Reading a nanobody interface through its substitutions

The target is a Roadblock/LAMTOR2 domain-containing protein from Methanomicrobiales.

Target sequence, possibly one domain of the protein: MLPDGVSLGRLQGPLAALATISPRFTGAVRIDGSGGTGFVLVQGGNPYAAVYQATGENLVLNGDEAYRYLLDRPSLDYELIAYTSEETGAARAVSEEIGCLMSGDGAGPAASAGSLSAGCLEHIARQPGVIAVSVFHEGFALQSLGSADFEQVAAVAEDLLRAGTRITGDMDMGDLSQVILETPVGKLIIAPYRDLSVCVLAKPGANLGLIRLSIRGMQDQAP

Starting nanobody, numbered sequentially along the chain: EVQLLESGGGLVQAGDSLRLSCAASGRTSSITRVGWFRQAPGKEREFVAAIILSLDLLYYADSVKGRFTISRDNAKNTVYLQMNSLKPEDTAIYYCAADVSEILSLKFGPGDYDYWGQGTQVTVSS

Co-folded model of the target and the binder:
Amino acid sequence: MLPDGVSLGRLQGPLAALATISPRFTGAVRIDGSGGTGFVLVQGGNPYAAVYQATGENLVLNGDEAYRYLLDRPSLDYELIAYTSEETGAARAVSEEIGCLMSGDGAGPAASAGSLSAGCLEHIARQPGVIAVSVFHEGFALQSLGSADFEQVAAVAEDLLRAGTRITGDMDMGDLSQVILETPVGKLIIAPYRDLSVCVLAKPGANLGLIRLSIRGMQDQAP
Amino acid sequence: EVQLLESGGGLVQAGDSLRLSCAASGRTSSITRVGWFRQAPGKEREFVAAIILSLDLLYYADSVKGRFTISRDNAKNTVYLQMNSLKPEDTAIYYCAADVSEILSLKFGPGDYDYWGQGTQVTVSS
Repeated sequence: MLPDGVSLGRLQGPLAALATISPRFTGAVRIDGSGGTGFVLVQGGNPYAAVYQATGENLVLNGDEAYRYLLDRPSLDYELIAYTSEETGAARAVSEEIGCLMSGDGAGPAASAGSLSAGCLEHIARQPGVIAVSVFHEGFALQSLGSADFEQVAAVAEDLLRAGTRITGDMDMGDLSQVILETPVGKLIIAPYRDLSVCVLAKPGANLGLIRLSIRGMQDQAP
Repeated sequence: EVQLLESGGGLVQAGDSLRLSCAASGRTSSITRVGWFRQAPGKEREFVAAIILSLDLLYYADSVKGRFTISRDNAKNTVYLQMNSLKPEDTAIYYCAADVSEILSLKFGPGDYDYWGQGTQVTVSS
């Protein structure tokens, strides 16, 4: 049972706004709206556990999958609840017991019948010549498939997307869909996906057309 | 430099709805948040609701969550407070307030806001 804590307010909007309004927040984000219920636990601005269940569904999302899903909502009804050091300790213990820890803060299981972004990434990873695929948020890898380390590339990849978006906007070319780096030893495809970034590493002989179509399919599934 | 004008107050029955408007003029591009406060007779001015404009983030006092909705019309530089299911304890003078600080943390105190309207009376009879 999570601690009661102290309410700091009831909010309606994107979860991502929390990093701006309270960058060092320690406590719980309690989600309680018509769409579903859940929580995100945060220490020093760093989320470490999450649970979400949509109304009328038996499947409960946990950990990274719950957090990613909640970040992708354009607007949530949530309450910020501040925790003391003692309450944080109790909340972590509860999170370990129920298995909702996120991967960056422990060995909590990712409880899922299948992630939407995991299924999309798997489809891209299966294209001929794809070595690895990763999804980033603000320069941090959230999910990766394959045998490549994208961590050092993540911030540069987002800078490239930002520059490309500026160029396409300045030239009135519409929304940026992809940035492609092609070298004799490989191809790197970087694409926006909602407020995330996707990066795909492929062999020199990979069929860019097929890879680009699979990325496009992922981008179009967010109506 | 920023002027705020509330309107839409009046006398209503318990259970009714009322919509307040806060029209901003002057250096409206400097406004980072707009808040609604209220002051009942003999009580301190208390926070009701606010919007952080750049984040589209709305936040509410516990006493009004689920009944009141804050919204905006950027074309008119106007923020609204839709008040549903009004109760006699909602009776107060309602004030619009604007913050021009670049600090986007939650702000609940009247001292946290830079500019104020003159207020509009809302009276809810039982």

All structures and binding outcomes here are computational estimates, and none has been measured.

Step 1 makes four substitutions in the starting nanobody, our first reference: L55V, L57F and Y59I in CDR2, and S105A in CDR3. L55 rests on the target's helix residues A17 and T20, while L57 lies among L11, G13, A17 and I21. Y59 touches target L11, and S105 grazes target I21. Is this combination likely to harm binding?

Result: Yes, it is predicted to be very harmful, and the reference stays. The variant has no reliable modelled pose. Reshaping three residues on one largely nonpolar patch may spoil the fit, but no single substitution can be blamed.

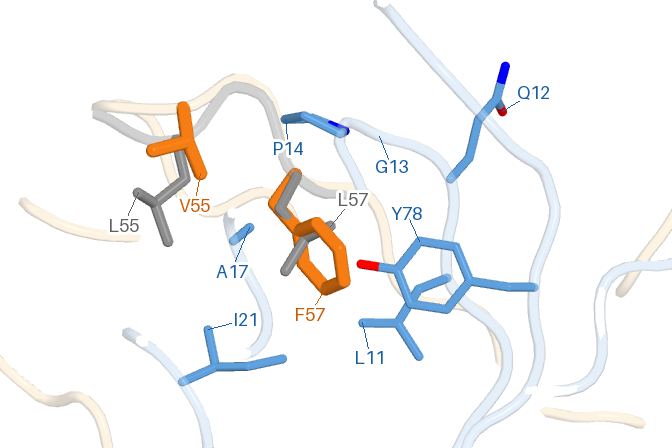
L57F and L55V overlaid on the earlier pose near target L11, G13, A17 and I21, with old side chains gray, new ones orange and target residues blue. Here and below, any dashes link polar atoms that lie close in one sampled model; some don't hold up in repeat predictions, and the text doesn't count them.

Step 2 tries L106F in CDR3, where the leucine sits against the target's L11 and I21. How should this variant rank against the reference in predicted binding?

Result: Far below the reference, so it is dropped. No binding position can be assigned with confidence. Phenylalanine is hydrophobic too, but its broad, rigid ring probably does not fit the space that leucine fills.

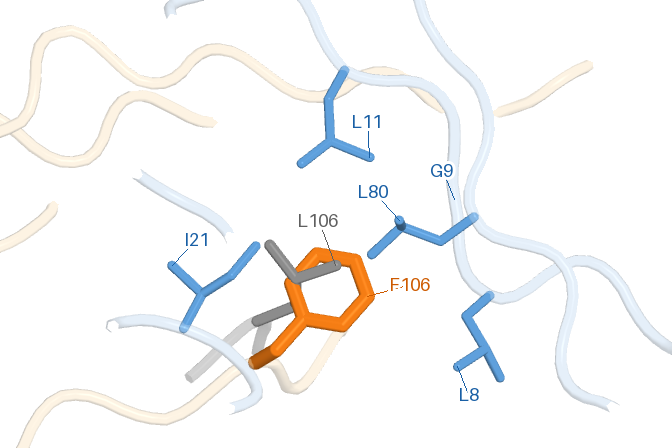
L106F overlaid on the earlier pose, with target L8, L11, I21 and L80.

Step 3 tries L58K in CDR2. The leucine lies against target Q12, and their backbones share a hydrogen bond. Should we expect tighter or looser binding?

Result: Tighter, by prediction, and the variant becomes the reference. K58 keeps both the backbone bond and the packing with Q12, so the contacts do not explain the gain. Lysine may simply be more comfortable than leucine beside a polar residue.

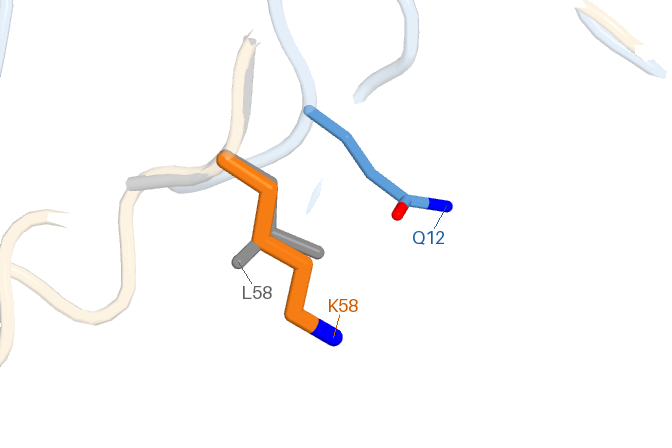
L58K beside target Q12.

Step 4 tries L106D, placing an acid where the binder's leucine meets target L11 and I21. Does it help or harm predicted binding?

Result: It harms greatly, and L106 stays. The modelled complex is too uncertain to show new contacts. Burying a charge among hydrocarbon side chains strips it of water without offering a partner, which is the likely cost.

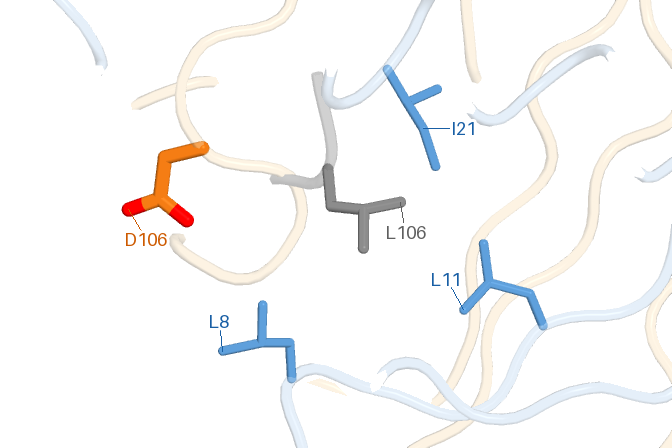
L106D overlaid on the earlier pose, with target L8, L11 and I21.

Step 5 combines R33E in CDR1, Y59K in CDR2, and S105R and G109S in CDR3. R33 and G109 have no consistent contact with the target, Y59 leans on target L11, and S105 only brushes I21. Is this set likely to be harmful to binding?

Result: No, it is predicted to be beneficial, and all four enter the reference. K59 still touches L11, as lysine's long hydrocarbon stem allows. R105 lightly touches target I21 and A155, while E33 and S109 make no lasting contact. Arginine may suit the acidic neighbourhood of A155, but the credit belongs to the group.

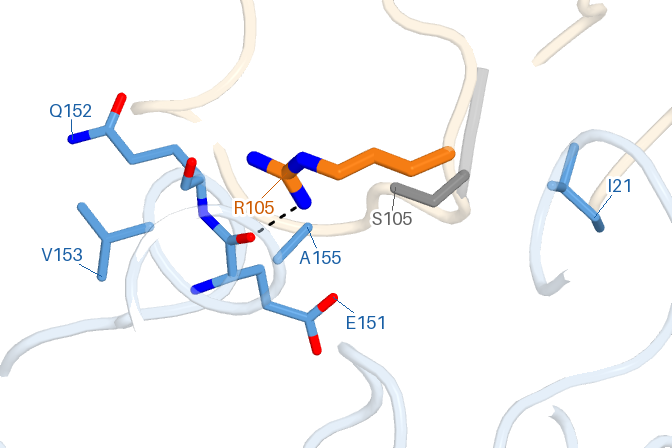
S105R, with the old binder overlaid on the new pose, near target I21, E151, Q152 and A155.

Step 6 tries K58L, undoing an earlier substitution. The lysine has both packing and a backbone hydrogen bond with target Q12. Where should the variant rank in predicted binding?

Result: Below the reference, so K58 is kept. Leucine makes the same contacts, again leaving the difference unexplained. Still, the preference for lysine now holds in two different backgrounds.

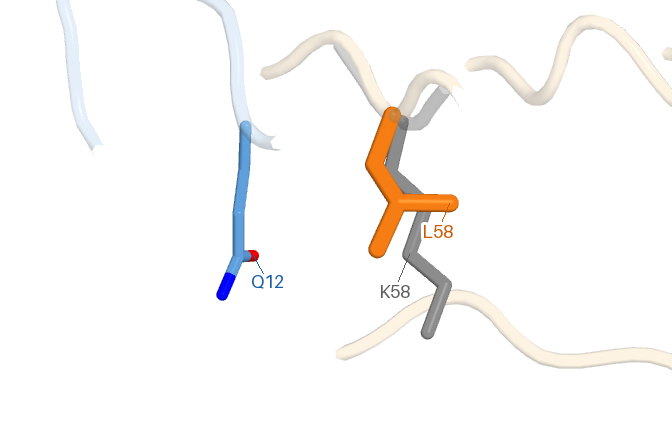
K58L beside target Q12, with the old binder overlaid on the new pose.

Step 7 tries K59D, reversing the charge of a CDR2 residue that rests on target L11. Is binding expected to be tighter or looser?

Result: Much looser in the prediction, and K59 remains. No dependable pose emerges. Tyrosine and lysine can both lay a nonpolar surface against L11, whereas aspartate is probably too short and brings its charge too close.

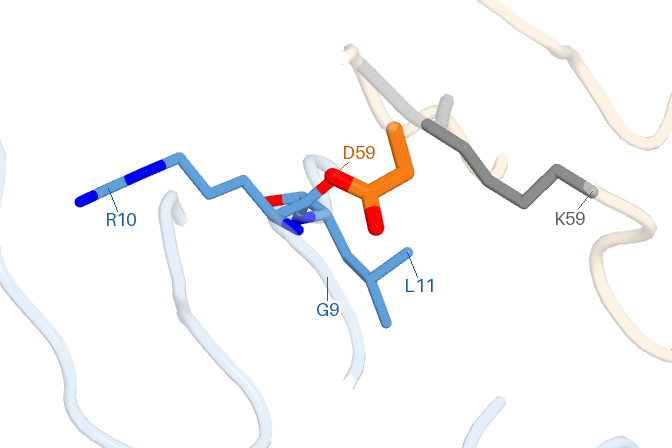
K59D overlaid on the earlier pose, with target G9, R10 and L11.

Step 8 tries L55N at the CDR2 leucine that covers target A17 and T20. Plainly put, does it help or harm?

Result: It harms predicted binding severely and is discarded. The binder's placement becomes uncertain. Asparagine is close to leucine in size, which suggests that this face of the helix needs a hydrophobic partner and that bulk alone is not enough.

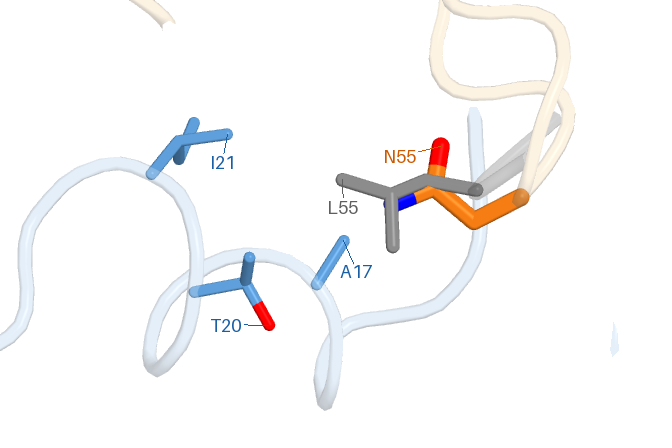
L55N overlaid on the earlier pose, with target A17, T20 and I21.

Step 9 tries F108D in CDR3, where the ring lies against L8 on a target strand. Is it likely to harm binding?

Result: Yes, the predicted harm is large, so F108 stays. There is no trustworthy pose to inspect. A small charged group presumably cannot replace the ring's nonpolar contact with L8, and the substitution may also unsettle the loop.

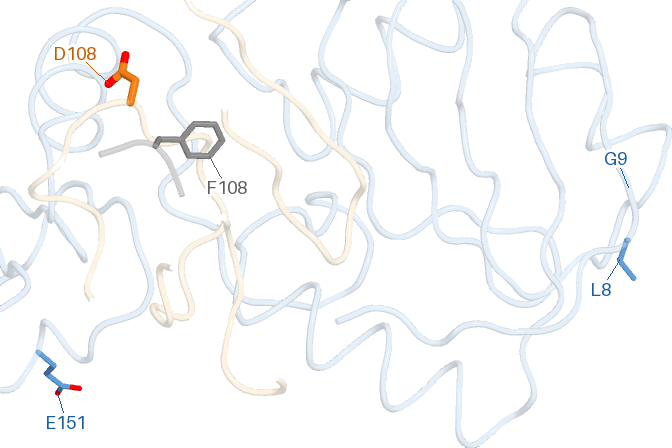
F108D near target L8, G9 and E151.

Step 10 tries G111R, further along CDR3. The glycine has no regular contact with the target. How should this variant rank for predicted binding?

Result: Above the reference, which it replaces. R111 forms a salt bridge with D149 in a target loop. Elsewhere, binder I103 gains contact with target D159, and R105 settles against A155 and E158. The new charge pair plausibly anchors CDR3 and helps it lie along this acidic helix.

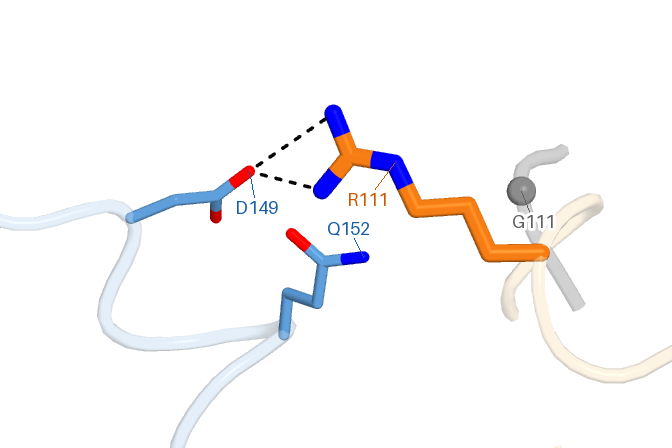
G111R near target D149 and Q152.

Step 11 tries R105G. In the current reference, this CDR3 arginine lies along target A155 and E158 and forms a salt bridge with D159. Tighter or looser binding in the model?

Result: Far looser, and R105 is retained. Glycine only skims target I21. Binder I103 loses D159, and both L106 and F108 lose target F140, although L106 picks up L8 and L80. The arginine appears to supply a charge pair and to hold its neighbours in place. Glycine's flexibility may add to the loss, so this does not show how much S105R contributed in step 5.

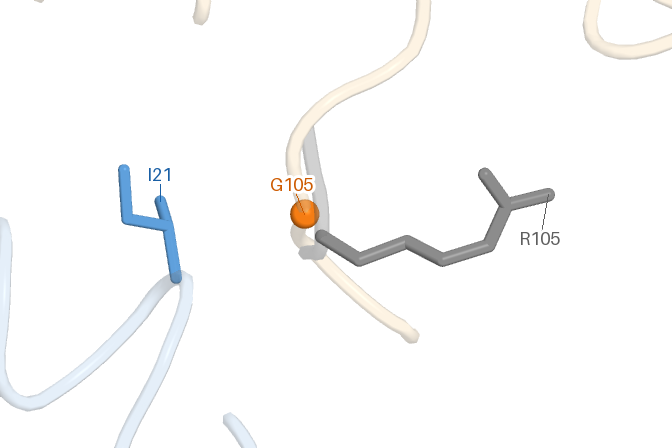
R105G near target I21, with the old binder overlaid on the new pose.

Step 12 tries L55S, putting a small polar residue in place of the leucine on target A17 and T20. Does that help or harm predicted binding?

Result: It harms considerably, and the reference is unchanged. S55 touches A17 but not T20. Binder I52 and L104 now meet target I21, and K59 hydrogen-bonds to the backbone of L8, but I103 loses D159 and R105 loses its packing on A155 and E158. As with asparagine, the likely problem is lost hydrophobic cover on the helix, here with a shift that reaches CDR3.

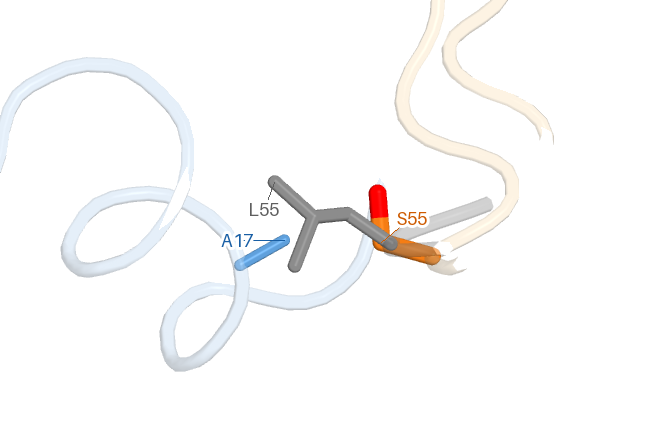
L55S near target A17, with the old binder overlaid on the new pose.

Step 13 tries L104A, trimming a CDR3 leucine that sits on target T20. Is this likely to be harmful to binding?

Result: Yes, likely harmful, though less so than the polar substitutions at 55, and L104 stays. Alanine makes only glancing contact with T20 and I21, and binder K65 ends up near the similarly charged target R10. A methyl group seems too short to pack well against the helix.

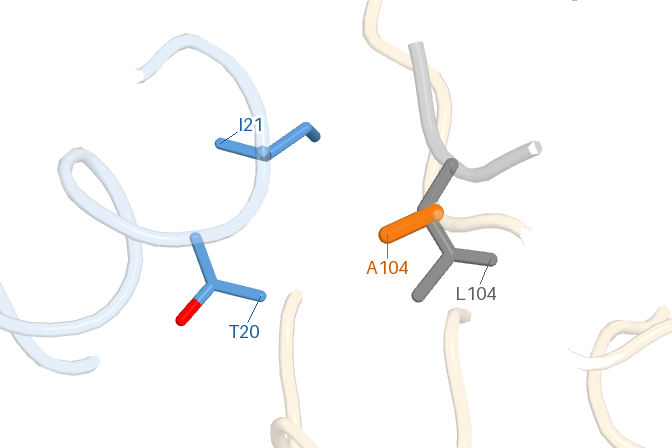
L104A near target T20 and I21.

Step 14 tries L106V. The binder's leucine now contacts target L11, I21 and F140. How should the valine variant rank in predicted binding?

Result: Below the reference, so it is not adopted. V106 keeps I21 but trades L11 and F140 for L8 and L80. Binder K59 and K107 gain hydrogen bonds to the target backbone at L8 and G139, while K65 approaches the like charge of R10. Binder I103, L104 and R105 lose their packing on D159, T20 and A155, respectively. Valine costs less than phenylalanine or aspartate did, perhaps because it is nonpolar and small enough to fit, but its shorter reach seems to displace the loop.

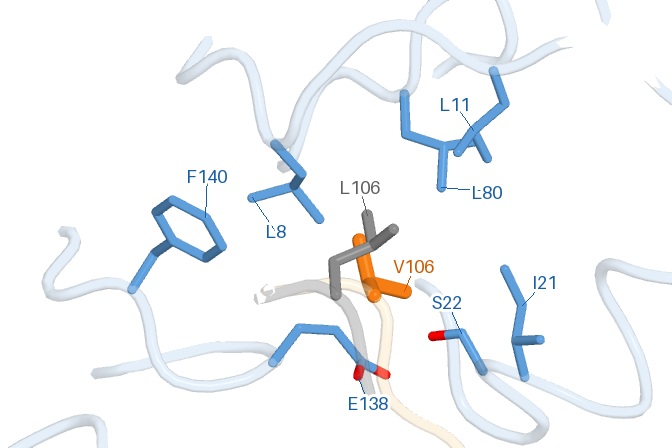
L106V among target L8, L11, I21, L80 and F140.

The best design overall is the reference from step 10, carrying R33E, L58K, Y59K, S105R, G109S and G111R. It has a confidently modelled interface and is predicted to bind far better than the starting nanobody.

Its sequence: EVQLLESGGGLVQAGDSLRLSCAASGRTSSITEVGWFRQAPGKEREFVAAIILSLDLKKYADSVKGRFTISRDNAKNTVYLQMNSLKPEDTAIYYCAADVSEILRLKFSPRDYDYWGQGTQVTVSS

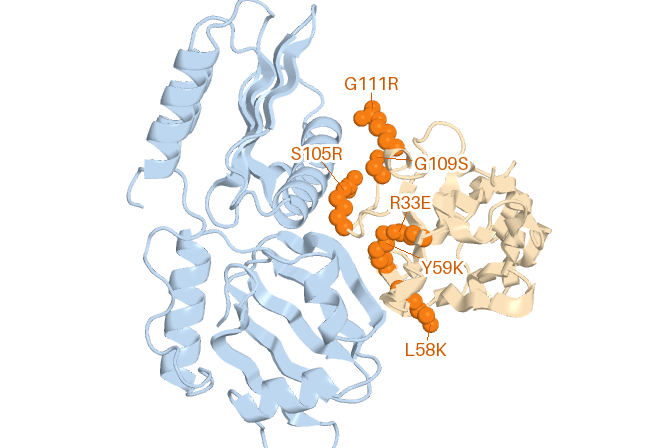
The whole final complex, with the target pale blue, the binder pale orange and side chains that differ from the start shown as orange spheres.

For this target, the predictions favor a closely fitted hydrophobic centre. Binder L55 and L104 cover the helix at A17 and T20, L57 and L106 meet L11 and I21, and F108 lies on L8 and F140. Leucine is preferred to every alternative tried at 55, 104 and 106. L57 is changed only within a group, so its own requirements remain uncertain.

Around that centre, the predictions favor long, positively charged side chains: R105 for target D159, R111 for D149, K58 beside Q12, and K59 where its stem can touch L11. The modelled interface also includes backbone hydrogen bonds from binder K58 to Q12 and Y60 to R10, and salt bridges from framework D62 to R10 and K65 to D77, none of which is tested directly. The predictions argue against aspartate at 59, 106 or 108, polar residues at 55, shortening 104 or 105, and either enlarging or shrinking 106.